Engineer: The target is a DUF3887 domain-containing protein from an unclassified Prevotella, or possibly one domain of it: MKHSFVILMFLSAAIFTGCGQKHYAKQLISDFLDKNLNDPNIGSMSYGELDSTIYITDSIIQVMHQQADTMKAFRPKIQYNAKDKLAEKLLFMTVKFKQDNEKHTYTFYFDYGLQEILAFKRN

The starting design is an antibody Fv: VH: EVQLVESGGGLVQPGGSLRLSCAASGFTLRRAGIHWVRQAPGKGLEWVAYILVDIDFEYYADSVKGRFTISADTSKNTAYLQMNSLRAEDTAVYYCARSLVYRRGGGSSSEVIDYWGQGTLVTVSS VL: DIQMTQSPSSLSASVGDRVTITCRASQSISSYLAWYQQKPGKAPKLLIYSASTLYSGVPSRFSGSRSGTDFTLTISSLQPEDFATYYCQQDKAFPLTFGQGTKVEIK

How does it sit?

Analyst: Every structure and binding outcome here is predicted, not measured. Numbering is sequential along each chain; HC and LC mark the antibody's heavy and light chains, and unmarked residues are the target's. HC CDR1, CDR2 and CDR3 surround Tyr55 in a target loop. HC CDR2 also reaches Ile56, the helix residues Ile60 and Val63, and Lys121 on a strand, while HC Arg103 meets Glu88. The LC touches the helix at Asp58, Ser59 and Val63.

Engineer: What about tyrosine in place of LC Phe94, which rests against Ser59 and Val63?

Analyst: It is a comparable predicted binder, so the start remains the baseline. Tyrosine keeps both contacts and adds a backbone hydrogen bond with Gln62, but HC Ile55 loses its bond to Lys121. The changes may cancel.

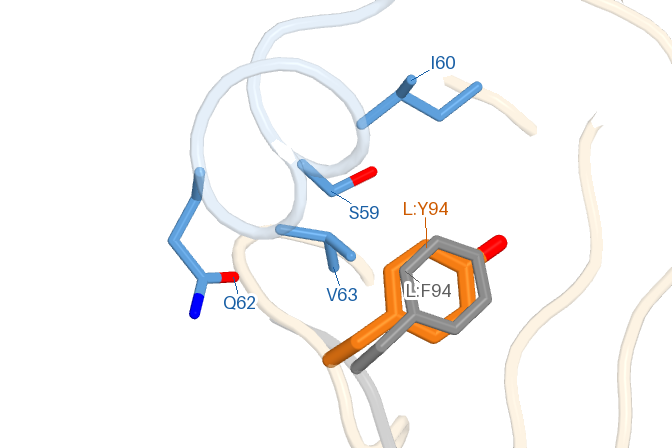
Tyrosine in place of LC Phe94 near target Ser59, Gln62 and Val63, with the old side chain gray, the new orange and target residues blue. Throughout, dashed lines are the polar contacts of just the one model drawn; the text counts only contacts that most of the models share.

Engineer: And histidine in place of HC Asp54, which lies against Tyr55?

Analyst: That gives a poorer predicted binder. Histidine still meets Tyr55 and gains a hydrogen bond to Thr53, so the contacts don't explain the drop.

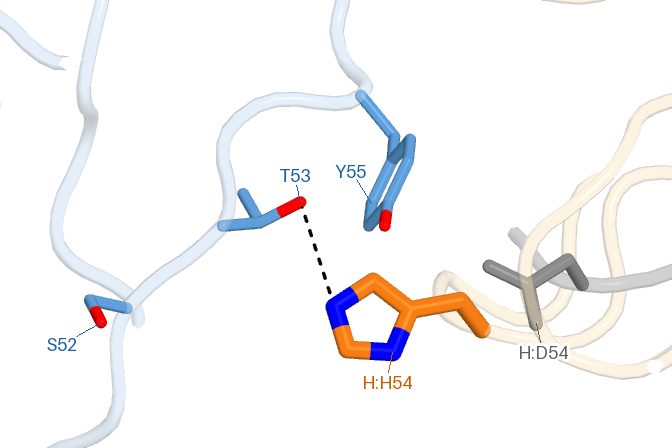
Histidine in place of HC Asp54, with target Thr53 and Tyr55.

Engineer: Back at the Ser59 and Val63 contact, what does leucine in place of LC Phe94 do?

Analyst: The design is a poorer predicted binder. Leucine holds Val63 but loses Ser59, and the HC Ile55 bond to Lys121 goes. A flat ring probably covers this helix face better.

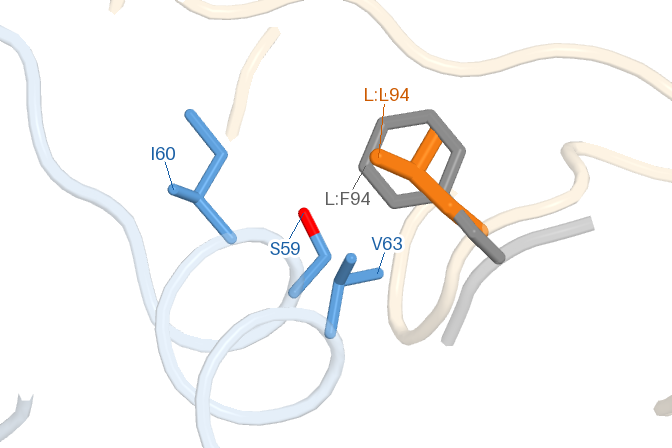
Leucine in place of LC Phe94, beside target Ser59, Ile60 and Val63.

Engineer: HC Ser109, in CDR3, grazes Ile56, Thr57 and Asp58. What about glycine in its place?

Analyst: It is an equally good predicted binder, and the baseline stands. Glycine only brushes Thr57, suggesting the serine side chain contributes little here.

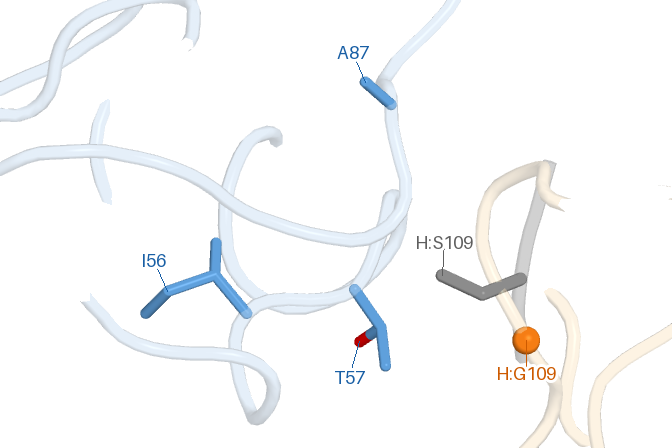
Glycine in place of HC Ser109, near target Ile56, Thr57 and Ala87.

Engineer: Take isoleucine in place of HC Asp54, against Tyr55, with aspartate in place of HC Gly106, which skims Leu86.

Analyst: This is a better predicted binder and becomes the baseline. HC Ile54 lies against Tyr55, and HC Asp106 lightly touches Lys85 and Leu86. LC Phe94 gains a backbone bond with Gln62, though HC Asp56 loses its salt bridge to Lys121. A hydrocarbon side chain may suit the tyrosine ring, but this pair can't apportion credit.

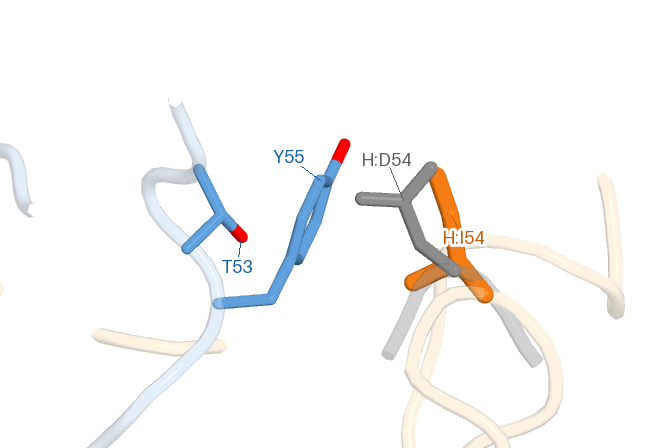
Isoleucine in place of HC Asp54, with target Thr53 and Tyr55.

Engineer: HC Ile55 nestles against Ile56 and Ile60 and makes a backbone hydrogen bond with Lys121. Suppose tyrosine takes its place?

Analyst: The result is a far poorer predicted binder, with no reliable placement on the target. The bulky ring probably cannot fit this hydrophobic spot.

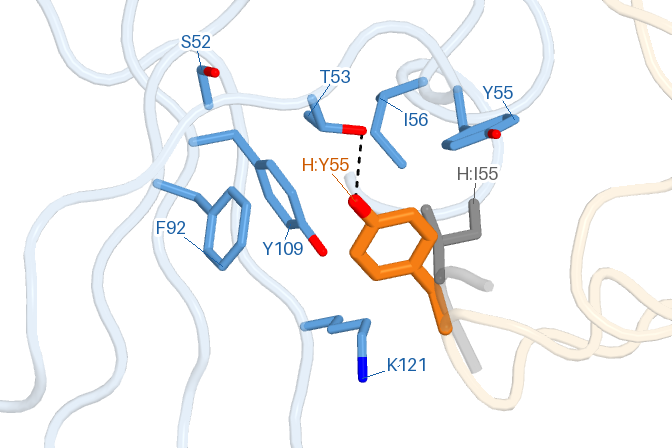
Tyrosine in place of HC Ile55, among target residues including Ile56, Phe92, Tyr109 and Lys121.

Engineer: Now methionine in place of HC Phe57, which covers Ile60 and Val63, plus tyrosine in place of LC Phe94, now touching Ser59, Ile60, Gln62 and Val63?

Analyst: Together they make a much poorer predicted binder. Methionine keeps the old contacts and adds Met64, while tyrosine loses Ile60 and Gln62. Since tyrosine alone was neutral earlier, I suspect the loss of the HC ring, though that edit isn't isolated.

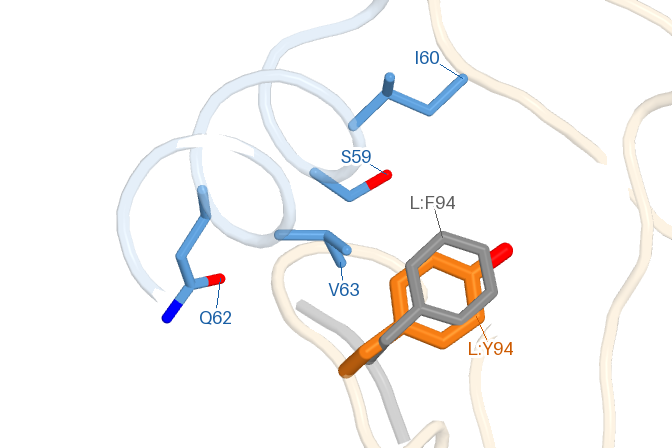
Tyrosine in place of LC Phe94, facing target Ser59, Ile60, Gln62 and Val63.

Engineer: HC Arg31 and HC Ile54 both contact Tyr55. What about lysine in place of the first and aspartate in place of the second?

Analyst: As a predicted binder it is level with the baseline, which stays. Both still touch Tyr55. The Lys121 salt bridge returns and the Gln62 bond disappears, perhaps an even trade.

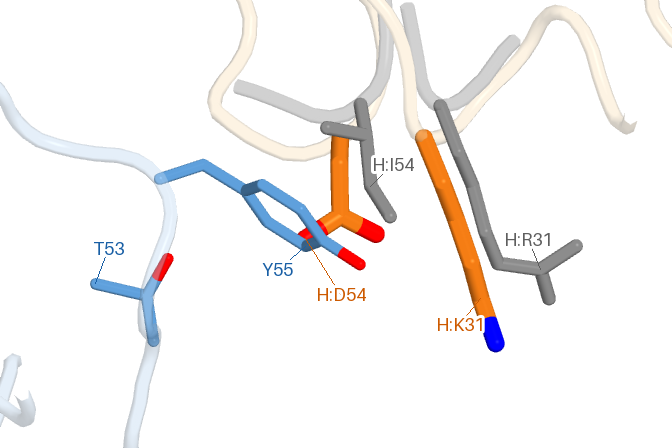
Lysine in place of HC Arg31 and aspartate in place of HC Ile54, near target Thr53 and Tyr55.

Engineer: And serine in place of HC Arg31, at Tyr55, with aspartate in place of HC Ser109, loosely beside Ile56, Thr57 and Asp58?

Analyst: It is a similar predicted binder, and neither edit is kept. Serine still reaches Tyr55. Aspartate meets Thr57, bonds to the Asp58 backbone and forms a salt bridge with Lys85, but repulsion from the Asp58 side chain may offset that.

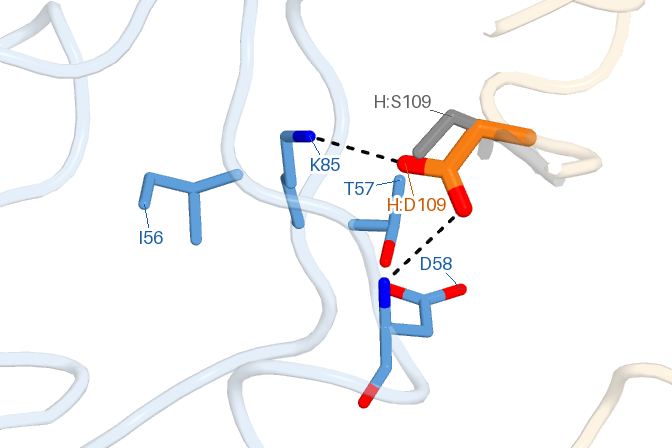
Aspartate in place of HC Ser109, amid target Thr57, Asp58 and Lys85.

Engineer: Consider leucine in place of HC Ile54, on Tyr55, and aspartate in place of LC Tyr32, which touches and hydrogen-bonds to Asp58.

Analyst: That is a far poorer predicted binder, and its position on the target is uncertain. Swapping a hydrogen-bond donor for a negative charge facing Asp58 is the likelier cause, but leucine may contribute.

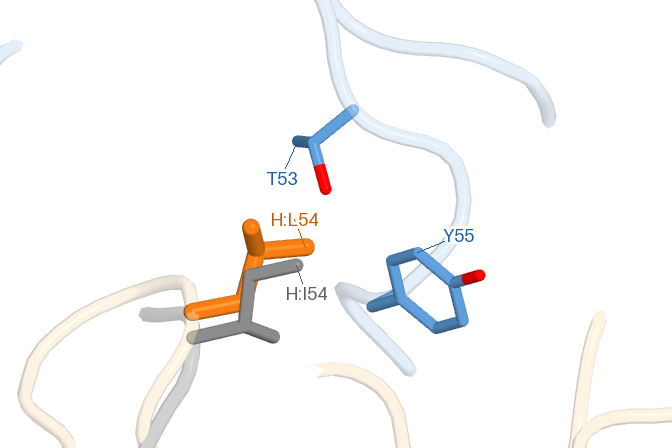
Leucine in place of HC Ile54, with target Thr53 and Tyr55.

Engineer: What of valine in place of HC Ile54, again at Tyr55, and isoleucine in place of LC Phe94 on the helix?

Analyst: They yield a poorer predicted binder. Valine keeps Tyr55; isoleucine keeps Ser59 and Val63 but loses Ile60 and Gln62. That fits a preference for a ring at LC 94, without clearing valine.

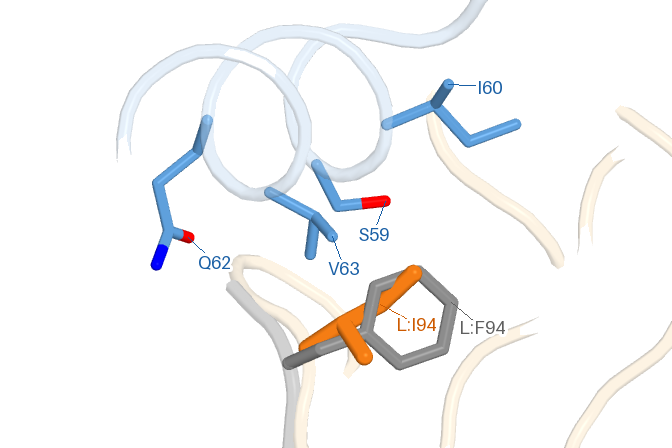
Isoleucine in place of LC Phe94, near target Ser59, Ile60, Gln62 and Val63.

Engineer: How about methionine in place of HC Ile54, beside Tyr55, and glutamate in place of HC Tyr59, which leans on Val63?

Analyst: The design is a much poorer predicted binder, with no trustworthy docked arrangement. A carboxylate is plausibly a bad partner for hydrophobic Val63, although either edit could be responsible.

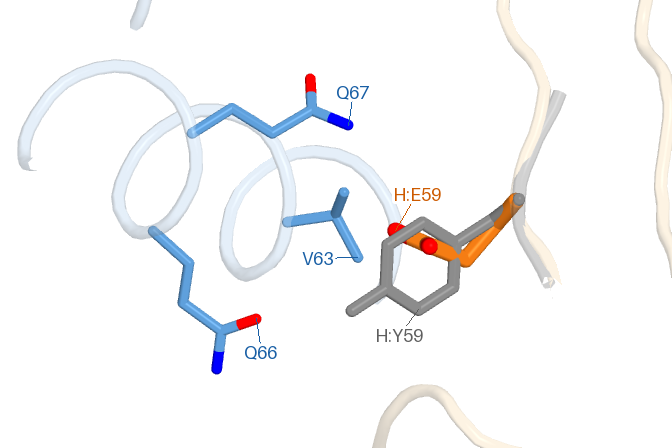
Glutamate in place of HC Tyr59, near target Val63, Gln66 and Gln67.

Engineer: HC Gly105 has no lasting target contact. What happens with arginine in its place?

Analyst: It is a better predicted binder and the new baseline. Arginine has no lasting contact either, but HC Arg103 gains a hydrogen bond to the Ile56 backbone, HC Ser109 settles against Thr57, and the Lys121 salt bridge returns. Replacing a flexible glycine may steady CDR3.

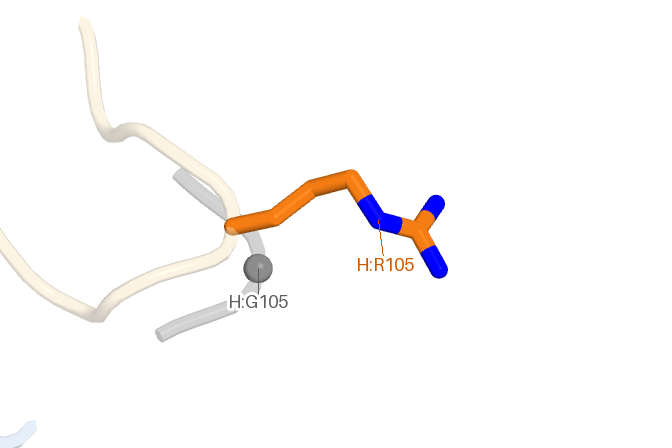
Arginine in place of HC Gly105, with no target residue near enough to draw.

Engineer: On that baseline, what about only aspartate in place of HC Ile54, at Tyr55?

Analyst: Now it is a poorer predicted binder. Aspartate still touches Tyr55 and neighbors gain contacts, but HC Arg103 loses its Ile56 bond. Isoleucine is favored here, perhaps for its nonpolar surface, though the earlier neutral reversal alongside HC Lys31 suggests context matters.

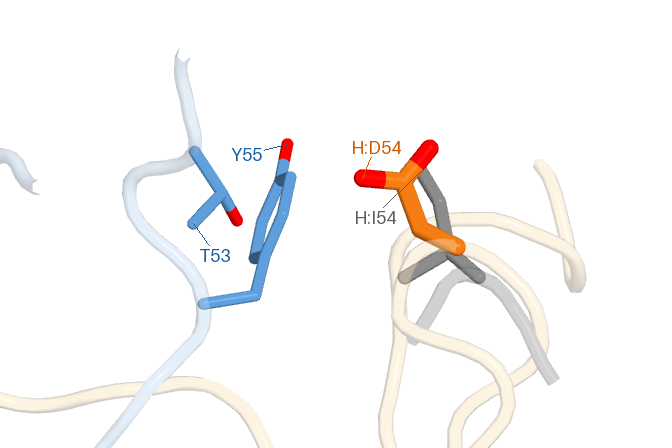
Aspartate in place of HC Ile54, beside target Thr53 and Tyr55.

Engineer: HC Asp56 has a salt bridge and a backbone bond with Lys121. What about valine in its place, with lysine in place of HC Ser110, which brushes Thr57?

Analyst: This one is a poorer predicted binder. Valine keeps only the backbone bond, and lysine remains peripheral. HC Arg103 loses its hydrogen bonds to the backbones of target Ile54, Ile56 and Glu88. That may matter more than the salt bridge, which an earlier improvement also lost.

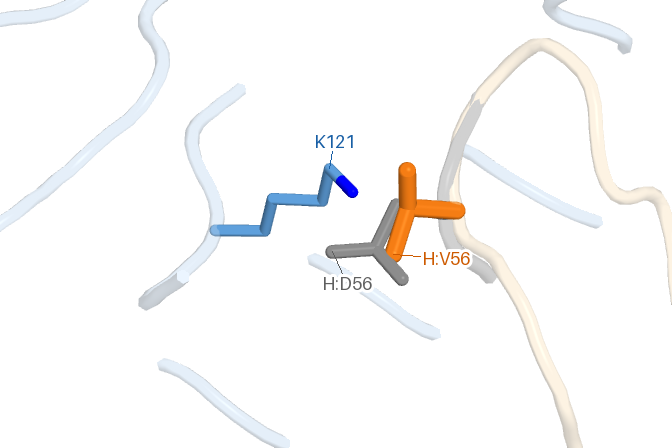
Valine in place of HC Asp56, next to target Lys121.

Engineer: And lysine in place of HC Arg31, against Tyr55, with phenylalanine in place of LC Leu96, which has no consistent contact?

Analyst: The pair gives a better predicted binder and joins the baseline. Lysine keeps Tyr55, the new ring meets Ser59, and LC Phe94 gains Ile60, although the Lys121 salt bridge goes. Fuller coverage of the helix is a plausible reason, but neither edit is tested alone.

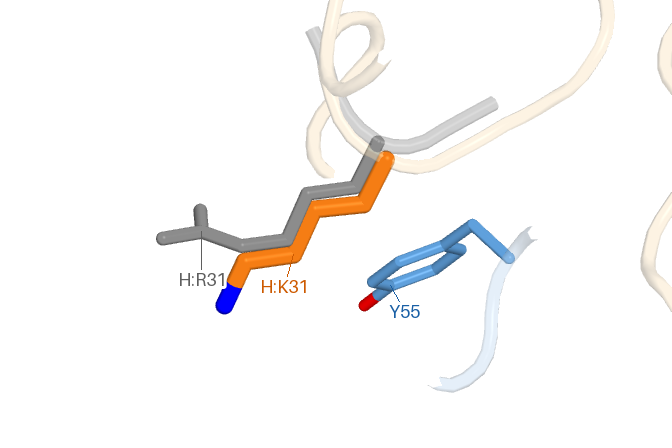
Lysine in place of HC Arg31, beside target Tyr55.

Engineer: What about threonine in place of HC Lys31, at Tyr55, and arginine in place of HC Phe57, over Ile60 and Val63?

Analyst: It is a far poorer predicted binder, with no dependable binding geometry. A small residue at HC 31 was tolerated earlier, so I suspect the charge placed on the hydrophobic helix face.

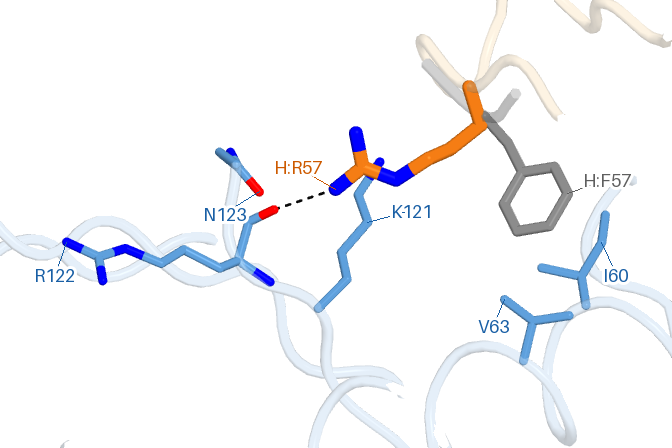
Arginine in place of HC Phe57, near target Ile60, Val63 and Lys121.

Engineer: Which design comes out best, and what does this target want?

Analyst: The best carries HC Lys31, HC Ile54, HC Arg105, HC Asp106 and LC Phe96. It is a far better predicted binder than the start, with a confidently modelled interface: VH: EVQLVESGGGLVQPGGSLRLSCAASGFTLRKAGIHWVRQAPGKGLEWVAYILVIIDFEYYADSVKGRFTISADTSKNTAYLQMNSLRAEDTAVYYCARSLVYRRRDGSSSEVIDYWGQGTLVTVSS VL: DIQMTQSPSSLSASVGDRVTITCRASQSISSYLAWYQQKPGKAPKLLIYSASTLYSGVPSRFSGSRSGTDFTLTISSLQPEDFATYYCQQDKAFPFTFGQGTKVEIK

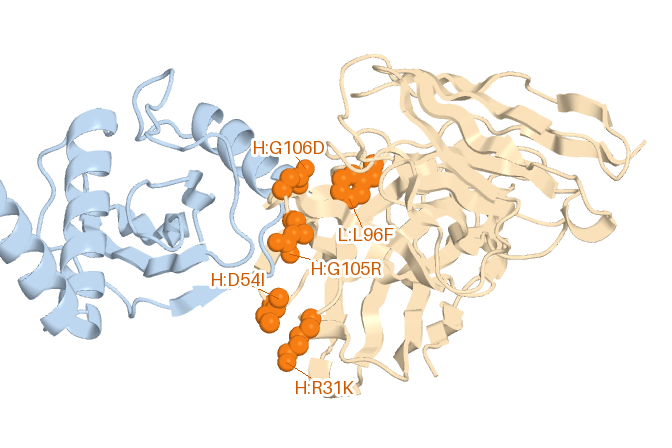
The final complex, with the target pale blue, the binder pale orange and side chains changed from the start as orange spheres.

Analyst: The predictions favor aromatic cover for the helix face of Ser59, Ile60 and Val63, from HC Phe57, HC Tyr59, LC Phe94 and possibly LC Phe96. They favor isoleucine at HC 54 against Tyr55, and at HC 55 against Ile56 and Ile60. HC 31 appears tolerant.

The best design's polar anchors are the HC Ile55 and HC Asp56 backbone bonds with Lys121, HC Arg103 bonding to the target's loop backbones, and LC Tyr32 bonding to Asp58. Arginine at HC 105 seems to help indirectly, while the Lys121 salt bridge appears dispensable.

The predictions argue against tyrosine at HC 55, histidine at HC 54 and aliphatic replacements at LC 94. Less certainly, because those edits come in pairs, they disfavor losing the rings at HC 57 and HC 59, or placing an acid at LC 32 opposite Asp58.